Q: What surface does this nanobody cover on its target, an ATP-binding cassette domain-containing protein from Acinetobacter?

Target: MTQEQQPSIQLHQLTKQFTDQVIFQQINYTWQGTGIFVSSGANGAGKSTLLQMIVGMESLTSGQIYINGHALRQELVAQQLAFVPDIMVAYRFITGREFLAFIASLRQIPMIKALELVDLFAIQTFLDIRFDAMSFGTAKKIMLISAFMSNISILIFDEPTHGLDYKSLQVFQQLLSQAAQNKLILMTCHDLHLQQQLQMKHVDLQDLIGEAA

Starting binder: QVQLVESGGGSVQAGGSLRLSCAASGKTSSIQETGWFRQAPGKEREGVAALTHVRNFKYYADSVKGRFTVSLDNAKNTVYLQMNSLKPEDTALYYCAATLVLDLYTDLEEKFDYWGQGTQVTVSA

The predicted pose of the binder on its target:
């Protein structure tokens, strides 16, 4: 991070192709500055793929991704970005408390930050349950806490409202609005009402097709 | 680019101890996480213990918590699994596995790209 302190995600000549399908072709685009950005496009088939490439879970066919001006480095992704997937599959056999402690240790932040958010979502009684024994909504809340607790300038959310009840959605909206004041938030979201309420900034991925390198 | 070789398996009576070693060679400085897995006859392979090389965060399956300890010796590029208070149910082929990416999101067995050939542990009653 330079002295300018503005977060950014830059796609440079980004191409992604599966065997018989081109998802992105030579895309050039930059998200710059703080706020809430929604990645949009036809059907959403490429939305999760885009997020997965940005967080290093999916390879690029060609091109480059830059995070805060630095080339994406897979070994450092968890320190460059805070990502919340739609479904927790990685750490199913550990508890929510163990997961939050792991993330806090990895990012060198005090565990009390996580516990404050646990109180806000009112899920204290579920912390010592393993992910594979949690409800979908409880697991989602713990993953969201792991992102909001982080002192990282870029948050990436894949369908973050999926599984949230009404009260939890209100907590999420408050946290999202507060984080957007000093963070770049890139997400997928099907809730059009929420998008309008929070004045999310849209990018249409189809407008990016065919731009010159 | 990474090769893993397990050692230290063998036969032991219930209540005994064994220490397994996972020696890494190749691009060992790129390893971000090492895990131990086991597969008993007729059962699916299951995760046992793992540690991250960054911050040395360790985690264990419920069935082995308090009995097994995972550790890293950076100088020897070796990860150990100290197995104490062994039970017949711990009988299995034990594998180590490594990944070069600290992946918080992919299914546990799917995220490990490099696997050893395994070492047998047999615990008699």
């Amino acid at each position: 991070m330079t002295q300018e302190q503005q977060p950014s995600i830059q796609l440079h000549q980004l191409t992604k192709q599966f065997t018989d399908q081109v998802i992105f072709q030579q895309i050039n685009y930059t998200w710059q500055g703080t706020g809430i950005f929604v990645s949009s496009g036809a059907n959403g088939a490429g939305k999760s793929t885009l997020l997965q490439m940005i967080v290093g879970m999916e390879s690029l066919t060609s091109g480059q991704i830059y995070i805060n001006g630095h080339a994406l480095r897979q070994e450092l992704v968890a320190q460059q970005l805070a990502f919340v997937p739609d479904i927790m599959v990685a750490y199913r056999f550990i508890t929510g408390r163990e997961f939050l402690a792991f993330i806090a240790s990895l990012r060198q932040i005090p565990m009390i930050k996580a516990l404050e958010l646990v109180d806000l979502f009112a899920i204290q009684t579920f912390l010592d349950i393993r992910f594979d024994a949690m409800s979908f909504g409880t697991a989602k809340k713990i993953m969201l806490i792991s992102a909001f607790m982080s002192n990282i300038s870029i948050l990436i959310f894949d369908e973050p409202t999926h599984g949230l009840d009404y009260k939890s959605l209100q907590v999420f909206q408050q946290l999202l609005s507060q984080a957007a004041q000093n963070k770049l938030i890139l997400m997928t979201c099907h809730d059009l009402h929420l998008q309008q309420q929070l004045q999310m900034k849209h990018v249409d991925l189809q407008d990016l097709i065919g731009e010159a390198a | 680019q990474v090769q893993l070789v397990e050692s230290g398996g063998g036969s032991v009576q219930a209540g005994g101890s064994l220490r397994l070693s996972c020696a890494a060679s190749g691009k060992t400085s790129s390893i971000q996480e090492t895990g131990w897995f086991r597969q008993a006859p007729g059962k699916e392979r299951e995760g046992v213990a793992a540690l991250t090389h960054v911050r040395n965060f360790k985690y264990y399956a419920d069935s082995v918590k308090g009995r097994f300890t995972v550790s890293l010796d950076n100088a020897k590029n070796t990860v150990y699994l100290q197995m104490n208070s062994l039970k017949p149910e711990d009988t299995a082929l034990y594998y180590c596995a490594a990944t070069l990416v600290l992946d918080l999101y992919t299914d546990l067995e799917e995220k490990f790209d490099y696997w050893g050939q395994g070492t047998q542990v047999t615990v008699s009653a």

A: It covers a largely hydrophobic patch around target Y91, F93 and F102, mainly through its CDR2 and CDR3 loops. Numbering is sequential along each chain. All structures and outcomes here are computed, and none is measured.

Q: Are the binder substitutions T52I and V101P worth making?

A: Probably not; binding is predicted to fall. Originally, T52 rests against target F102 and V101 against target Q74. The variant cannot be placed reliably, so contacts offer no explanation. The starting design remains the baseline.

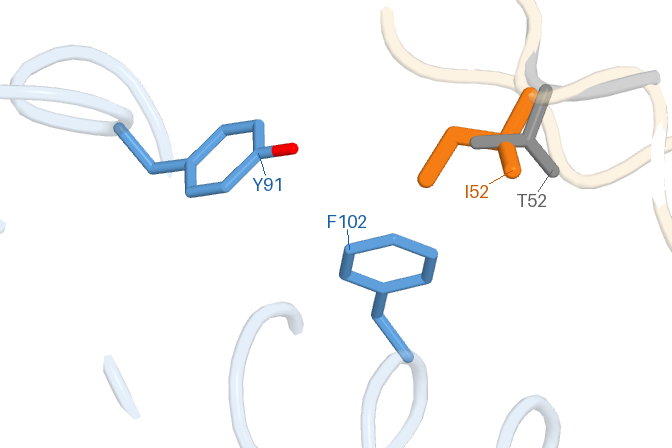
T52I, overlaid on the earlier pose near target Y91 and F102, with the old side chain gray, the new orange and target residues blue. Throughout, dashed lines are the polar contacts of just the one model drawn; the text follows the consensus of the predictions, so the two can differ.

Q: What is the net effect of T106L with L108F?

A: A predicted loss in binding. In the baseline's CDR3, T106 grazes target M57, V89 and A90, while L108 lies against target F93. The variant's pose is uncertain, and neither substitution can be singled out.

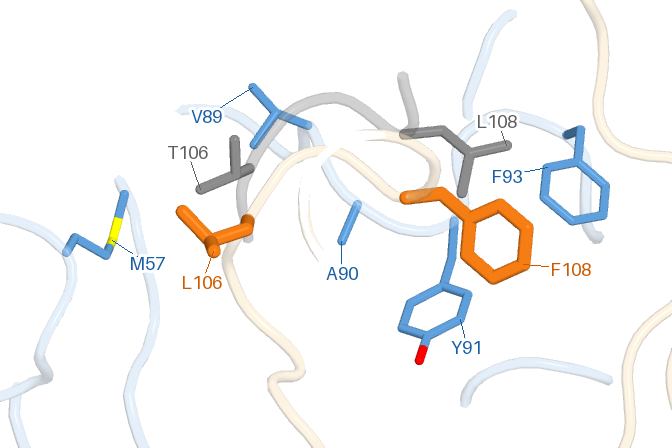
T106L and L108F near target M57, V89, A90 and F93.

Q: Does T52I alone leave binding better or worse?

A: Better, by prediction, and it becomes the baseline. This CDR2 position keeps target F102 and adds target Y91, although binder R55 loses its hydrogen bond to target Q108. A nonpolar side chain probably suits these rings better than threonine's hydroxyl. The result also implicates V101P in the earlier loss.

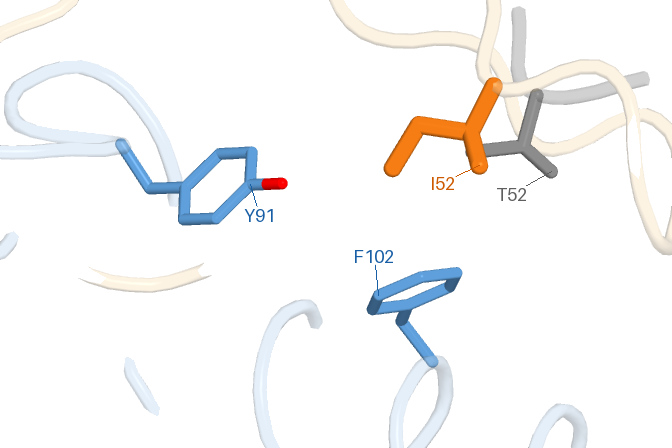
T52I beside target Y91 and F102.

Q: Do L104Y and T106V push affinity up or down?

A: Down, in the model. In CDR3, L104 touches target A78, Y91 and F102. Tyrosine gives up Y91 for target F99, I103 and a hydrogen bond to R107, and binder I52 also loses Y91. V106 makes only glancing contact, as threonine does. Reduced packing on target Y91 may outweigh the additions.

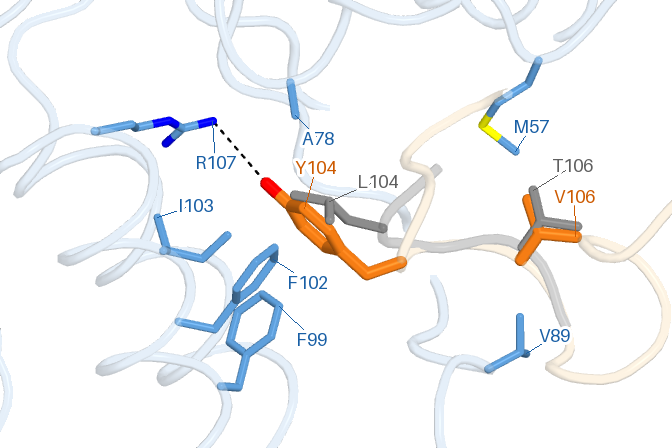
L104Y and T106V near target A78, V89, F99, F102 and R107.

Q: Is I52V worth it?

A: Not for binding; little change is expected, so isoleucine stays. Valine keeps target F102 but loses Y91, and binder R55 loses a hydrogen bond to the target S105 backbone. Since valine is about threonine's size, nonpolar character seems more important here than reach.

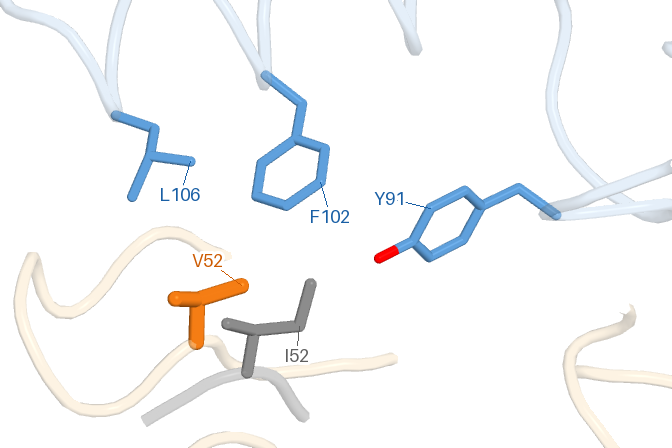
I52V beside target Y91, F102 and L106.

Q: What is the net effect of L108F with K111R?

A: A predicted gain, and both CDR3 substitutions carry forward. Phenylalanine keeps leucine's contact with target F93, possibly benefiting from ring-to-ring packing. K111 hydrogen-bonds to target Y91, whereas arginine bonds to the target A90 backbone. Either substitution could supply the gain.

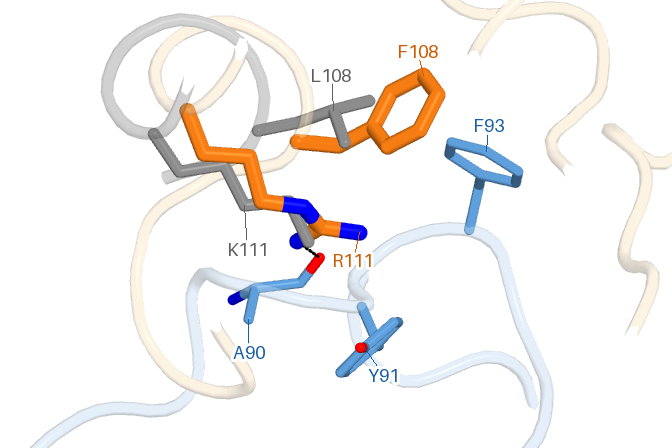
L108F and K111R near target A90, Y91 and F93.

Q: Is binding better or worse with Y59M and F112M?

A: Better, as modelled, making this the baseline. In CDR2, M59 retains tyrosine's contacts with target Y91, F93 and I94 and adds F102, while binder F57 gains target A101. Flexible methionine may fit between these rings more easily. Binder position 112 has no consistent contact before or after, though an indirect contribution is possible.

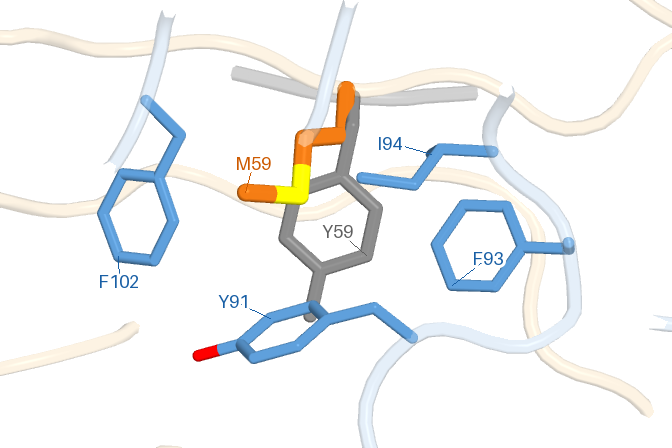
Y59M among target Y91, F93, I94 and F102.

Q: Which way do F57P and F108R move affinity?

A: Sharply down, by prediction. In CDR2, F57 spans target A101, F102 and S105, but proline keeps only F102. Binder position 108 moves from target F93 to Y91. Binder M59 also loses F93, and R111 loses its bond to target A90, although binder Y105 gains a backbone bond there. Removing both rings probably sacrifices valuable hydrophobic packing.

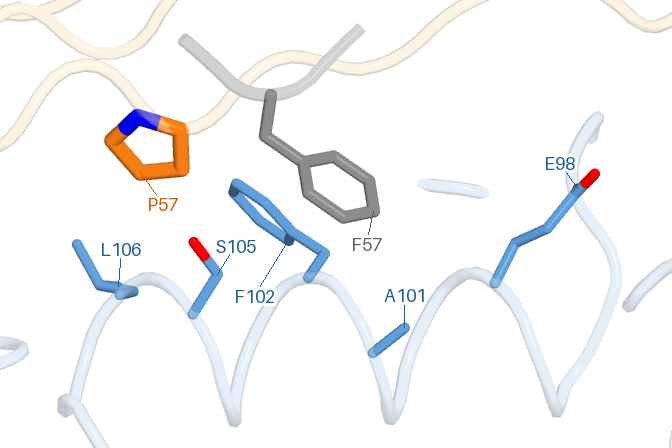
F57P near target A101, F102 and S105.

Q: Would F57M with F108W be worthwhile?

A: Probably not; weaker binding is expected. M57 keeps target F102 and S105 and trades A101 for L106, while W108 touches target Y91 as well as F93. Other contacts shift, and binder framework residue D62 loses its salt bridge to target R130. The new shapes may seat the binder less well despite remaining hydrophobic.

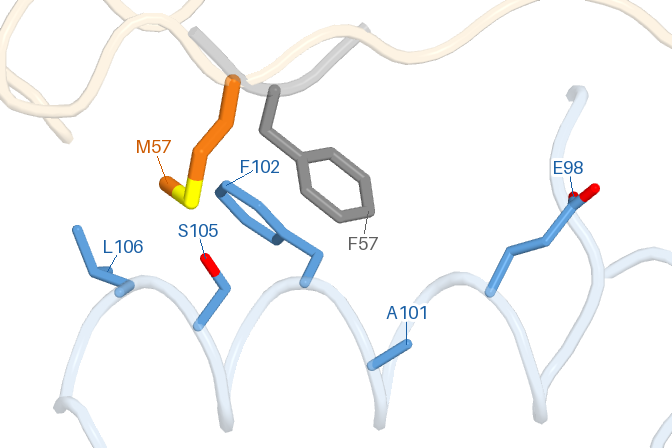
F57M near target A101, F102, S105 and L106.

Q: What is the net result of Y105G with D113K?

A: A computed gain in binding, so both CDR3 substitutions join the baseline. Y105 lies against target M57 and F83, which glycine merely brushes, and binder position 113 has no lasting contact either way. Binder D107 gains a salt bridge to target R92, while packing on target F93 and R130 diminishes. Glycine may let the loop settle differently, but its effect is not isolated.

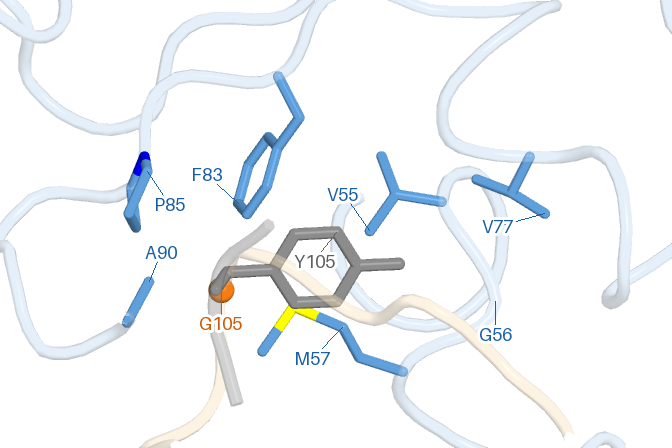
Y105G near target M57, F83 and P85.

Q: Do L102W and L104V leave binding better or worse?

A: Far worse, in the prediction. In CDR3, W102 keeps leucine's contacts with target A78 and L106, adding F102 and a hydrogen bond to Y91. Binder position 104 leaves target F102 for F99 and I103. Meanwhile, binder R55 loses target Q108 and binder F57 loses target A101. The repacked loop may gain its contacts at CDR2's expense.

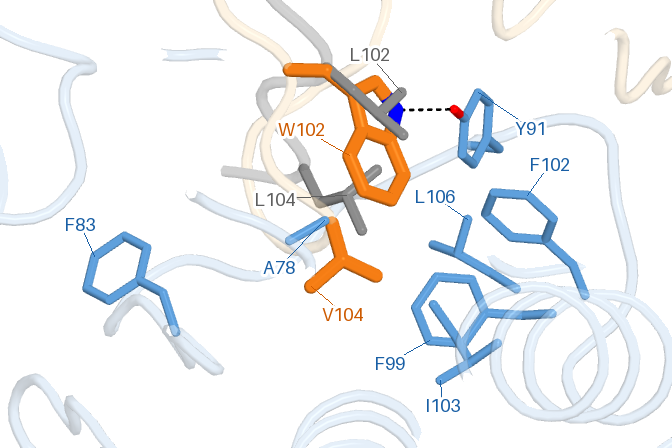
L102W and L104V near target A78, Y91, F102, I103 and L106.

Q: Does M59Y push affinity up or down?

A: Steeply down, as computed. M59 now touches target Y91, I94 and F102, and tyrosine exchanges F102 for F93. Binder L104 and D62 gain contacts, but binder E33 loses its hydrogen bond to target Y91, and binder F57 loses target A101 and S105. This reversal isolates methionine's value in this baseline, perhaps because it accommodates its neighbours.

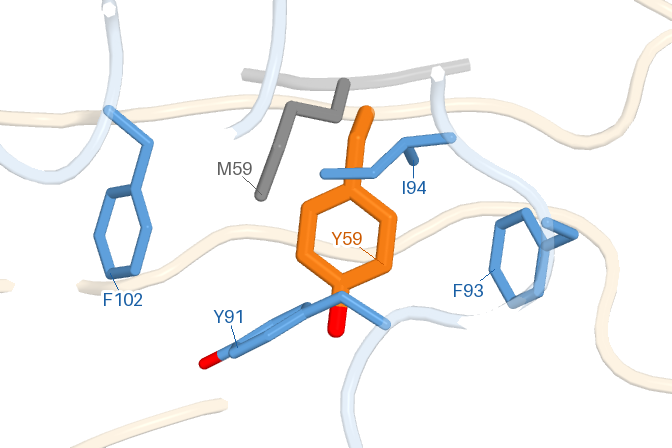
M59Y among target Y91, F93, I94 and F102.

Q: Is L100Y with D107K worth making?

A: Probably not; binding is predicted to weaken. In CDR3, L100 skims target E75, whereas tyrosine rests on target Q74. K107 touches target M88 and R92, but replaces the salt bridge to R92 with neighbouring positive charges. Binder R111 also loses its bond to target A90. Repulsion is a plausible cause, though L100Y may contribute.

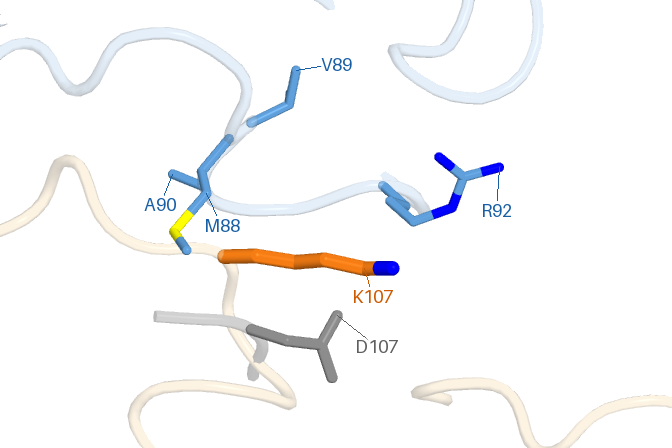
D107K near target M88 and R92.

Q: What net effect does R55S have?

A: Essentially none on predicted binding, so the baseline stands. In CDR2, R55 touches and hydrogen-bonds to target S105 and Q108. Serine keeps only the S105 packing, while binder M59 regains target F93. Those bonds may be worth little because water competes for them.

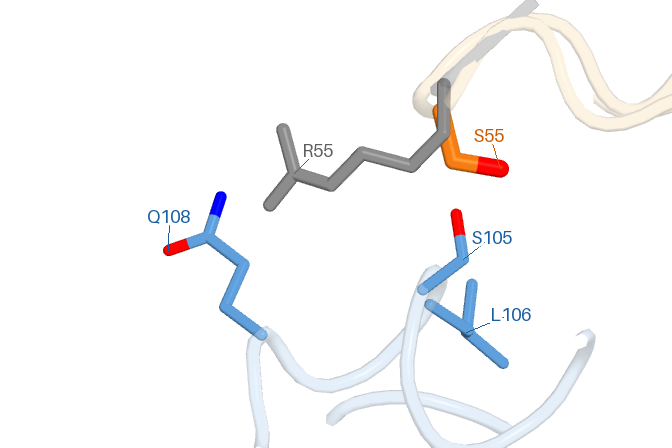
R55S near target S105, L106 and Q108.

Q: Is binding better or worse with E33P and R55N?

A: Much worse, by prediction. In the baseline, E33 in CDR1 hydrogen-bonds to target Y91, and R55 engages target S105 and Q108. No dependable pose emerges for this design. Since position 55 tolerates serine, suspicion falls on proline, which cannot make glutamate's bond and constrains the backbone, but asparagine is not cleared.

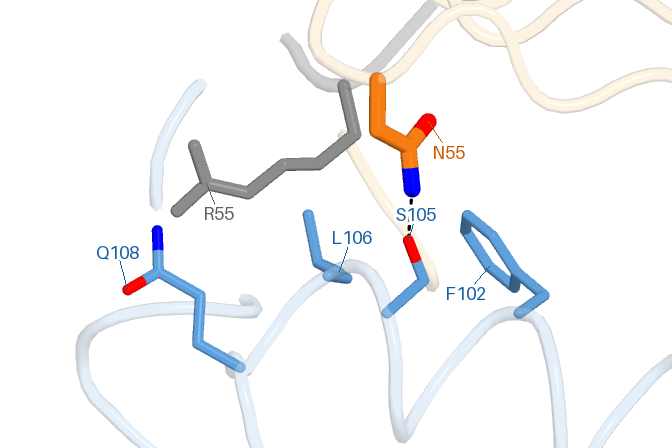
R55N near target F102, S105 and Q108.

Q: Do V101L and D107S send affinity up or down?

A: Neither direction, the model suggests, and neither is kept. L101 contacts target Q74 as valine does. S107 trades the salt bridge with target R92 for contact with V89, and binder L102 loses target A78. The bridge appears dispensable, unless leucine compensates for it.

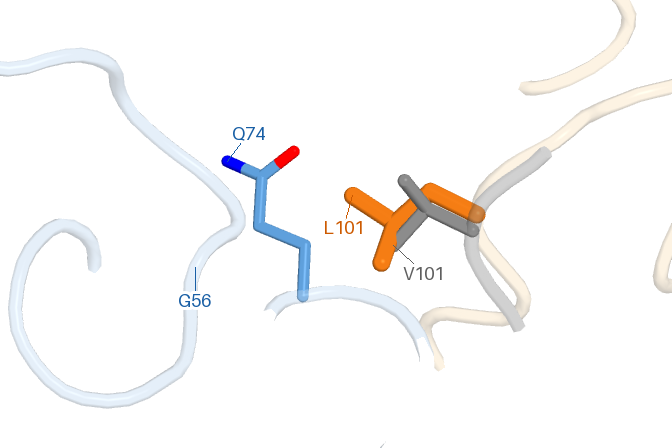
V101L near target G56 and Q74.

Q: Which design is best overall?

A: The one carrying T52I, Y59M, Y105G, L108F, K111R, F112M and D113K. It is predicted to bind far better than the start, with a confidently modelled interface.

Final binder: QVQLVESGGGSVQAGGSLRLSCAASGKTSSIQETGWFRQAPGKEREGVAALIHVRNFKMYADSVKGRFTVSLDNAKNTVYLQMNSLKPEDTALYYCAATLVLDLGTDFEERMKYWGQGTQVTVSA

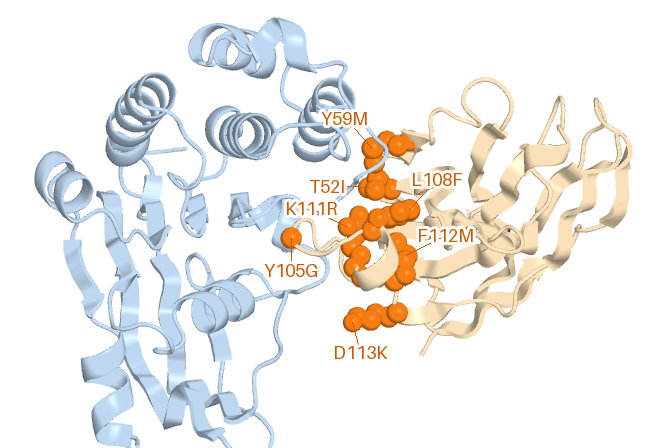
The final complex, with the target pale blue, the binder pale orange and side chains that differ from the start as orange spheres.

Q: What does this target want from a binder?

A: The predictions favor well-fitted hydrophobic packing on target Y91, F93 and F102. The clearest preferences are methionine at binder position 59 and isoleucine or valine at 52. Paired substitutions give less direct support to binder F57, F108, L102 and L104, and to G105 with K113.

Around that core, binder E33 and R111 hydrogen-bond to target Y91, and binder D62, K65 and D107 pair with target R130, E98 and R92, respectively. Serine appears tolerated at binder positions 55 and 107.

The predictions argue against tyrosine at binder position 59 and, from paired changes only, against bulkier rings at 102, 104 or 108, a positive charge facing target R92, and proline at binder positions 33, 57 or 101.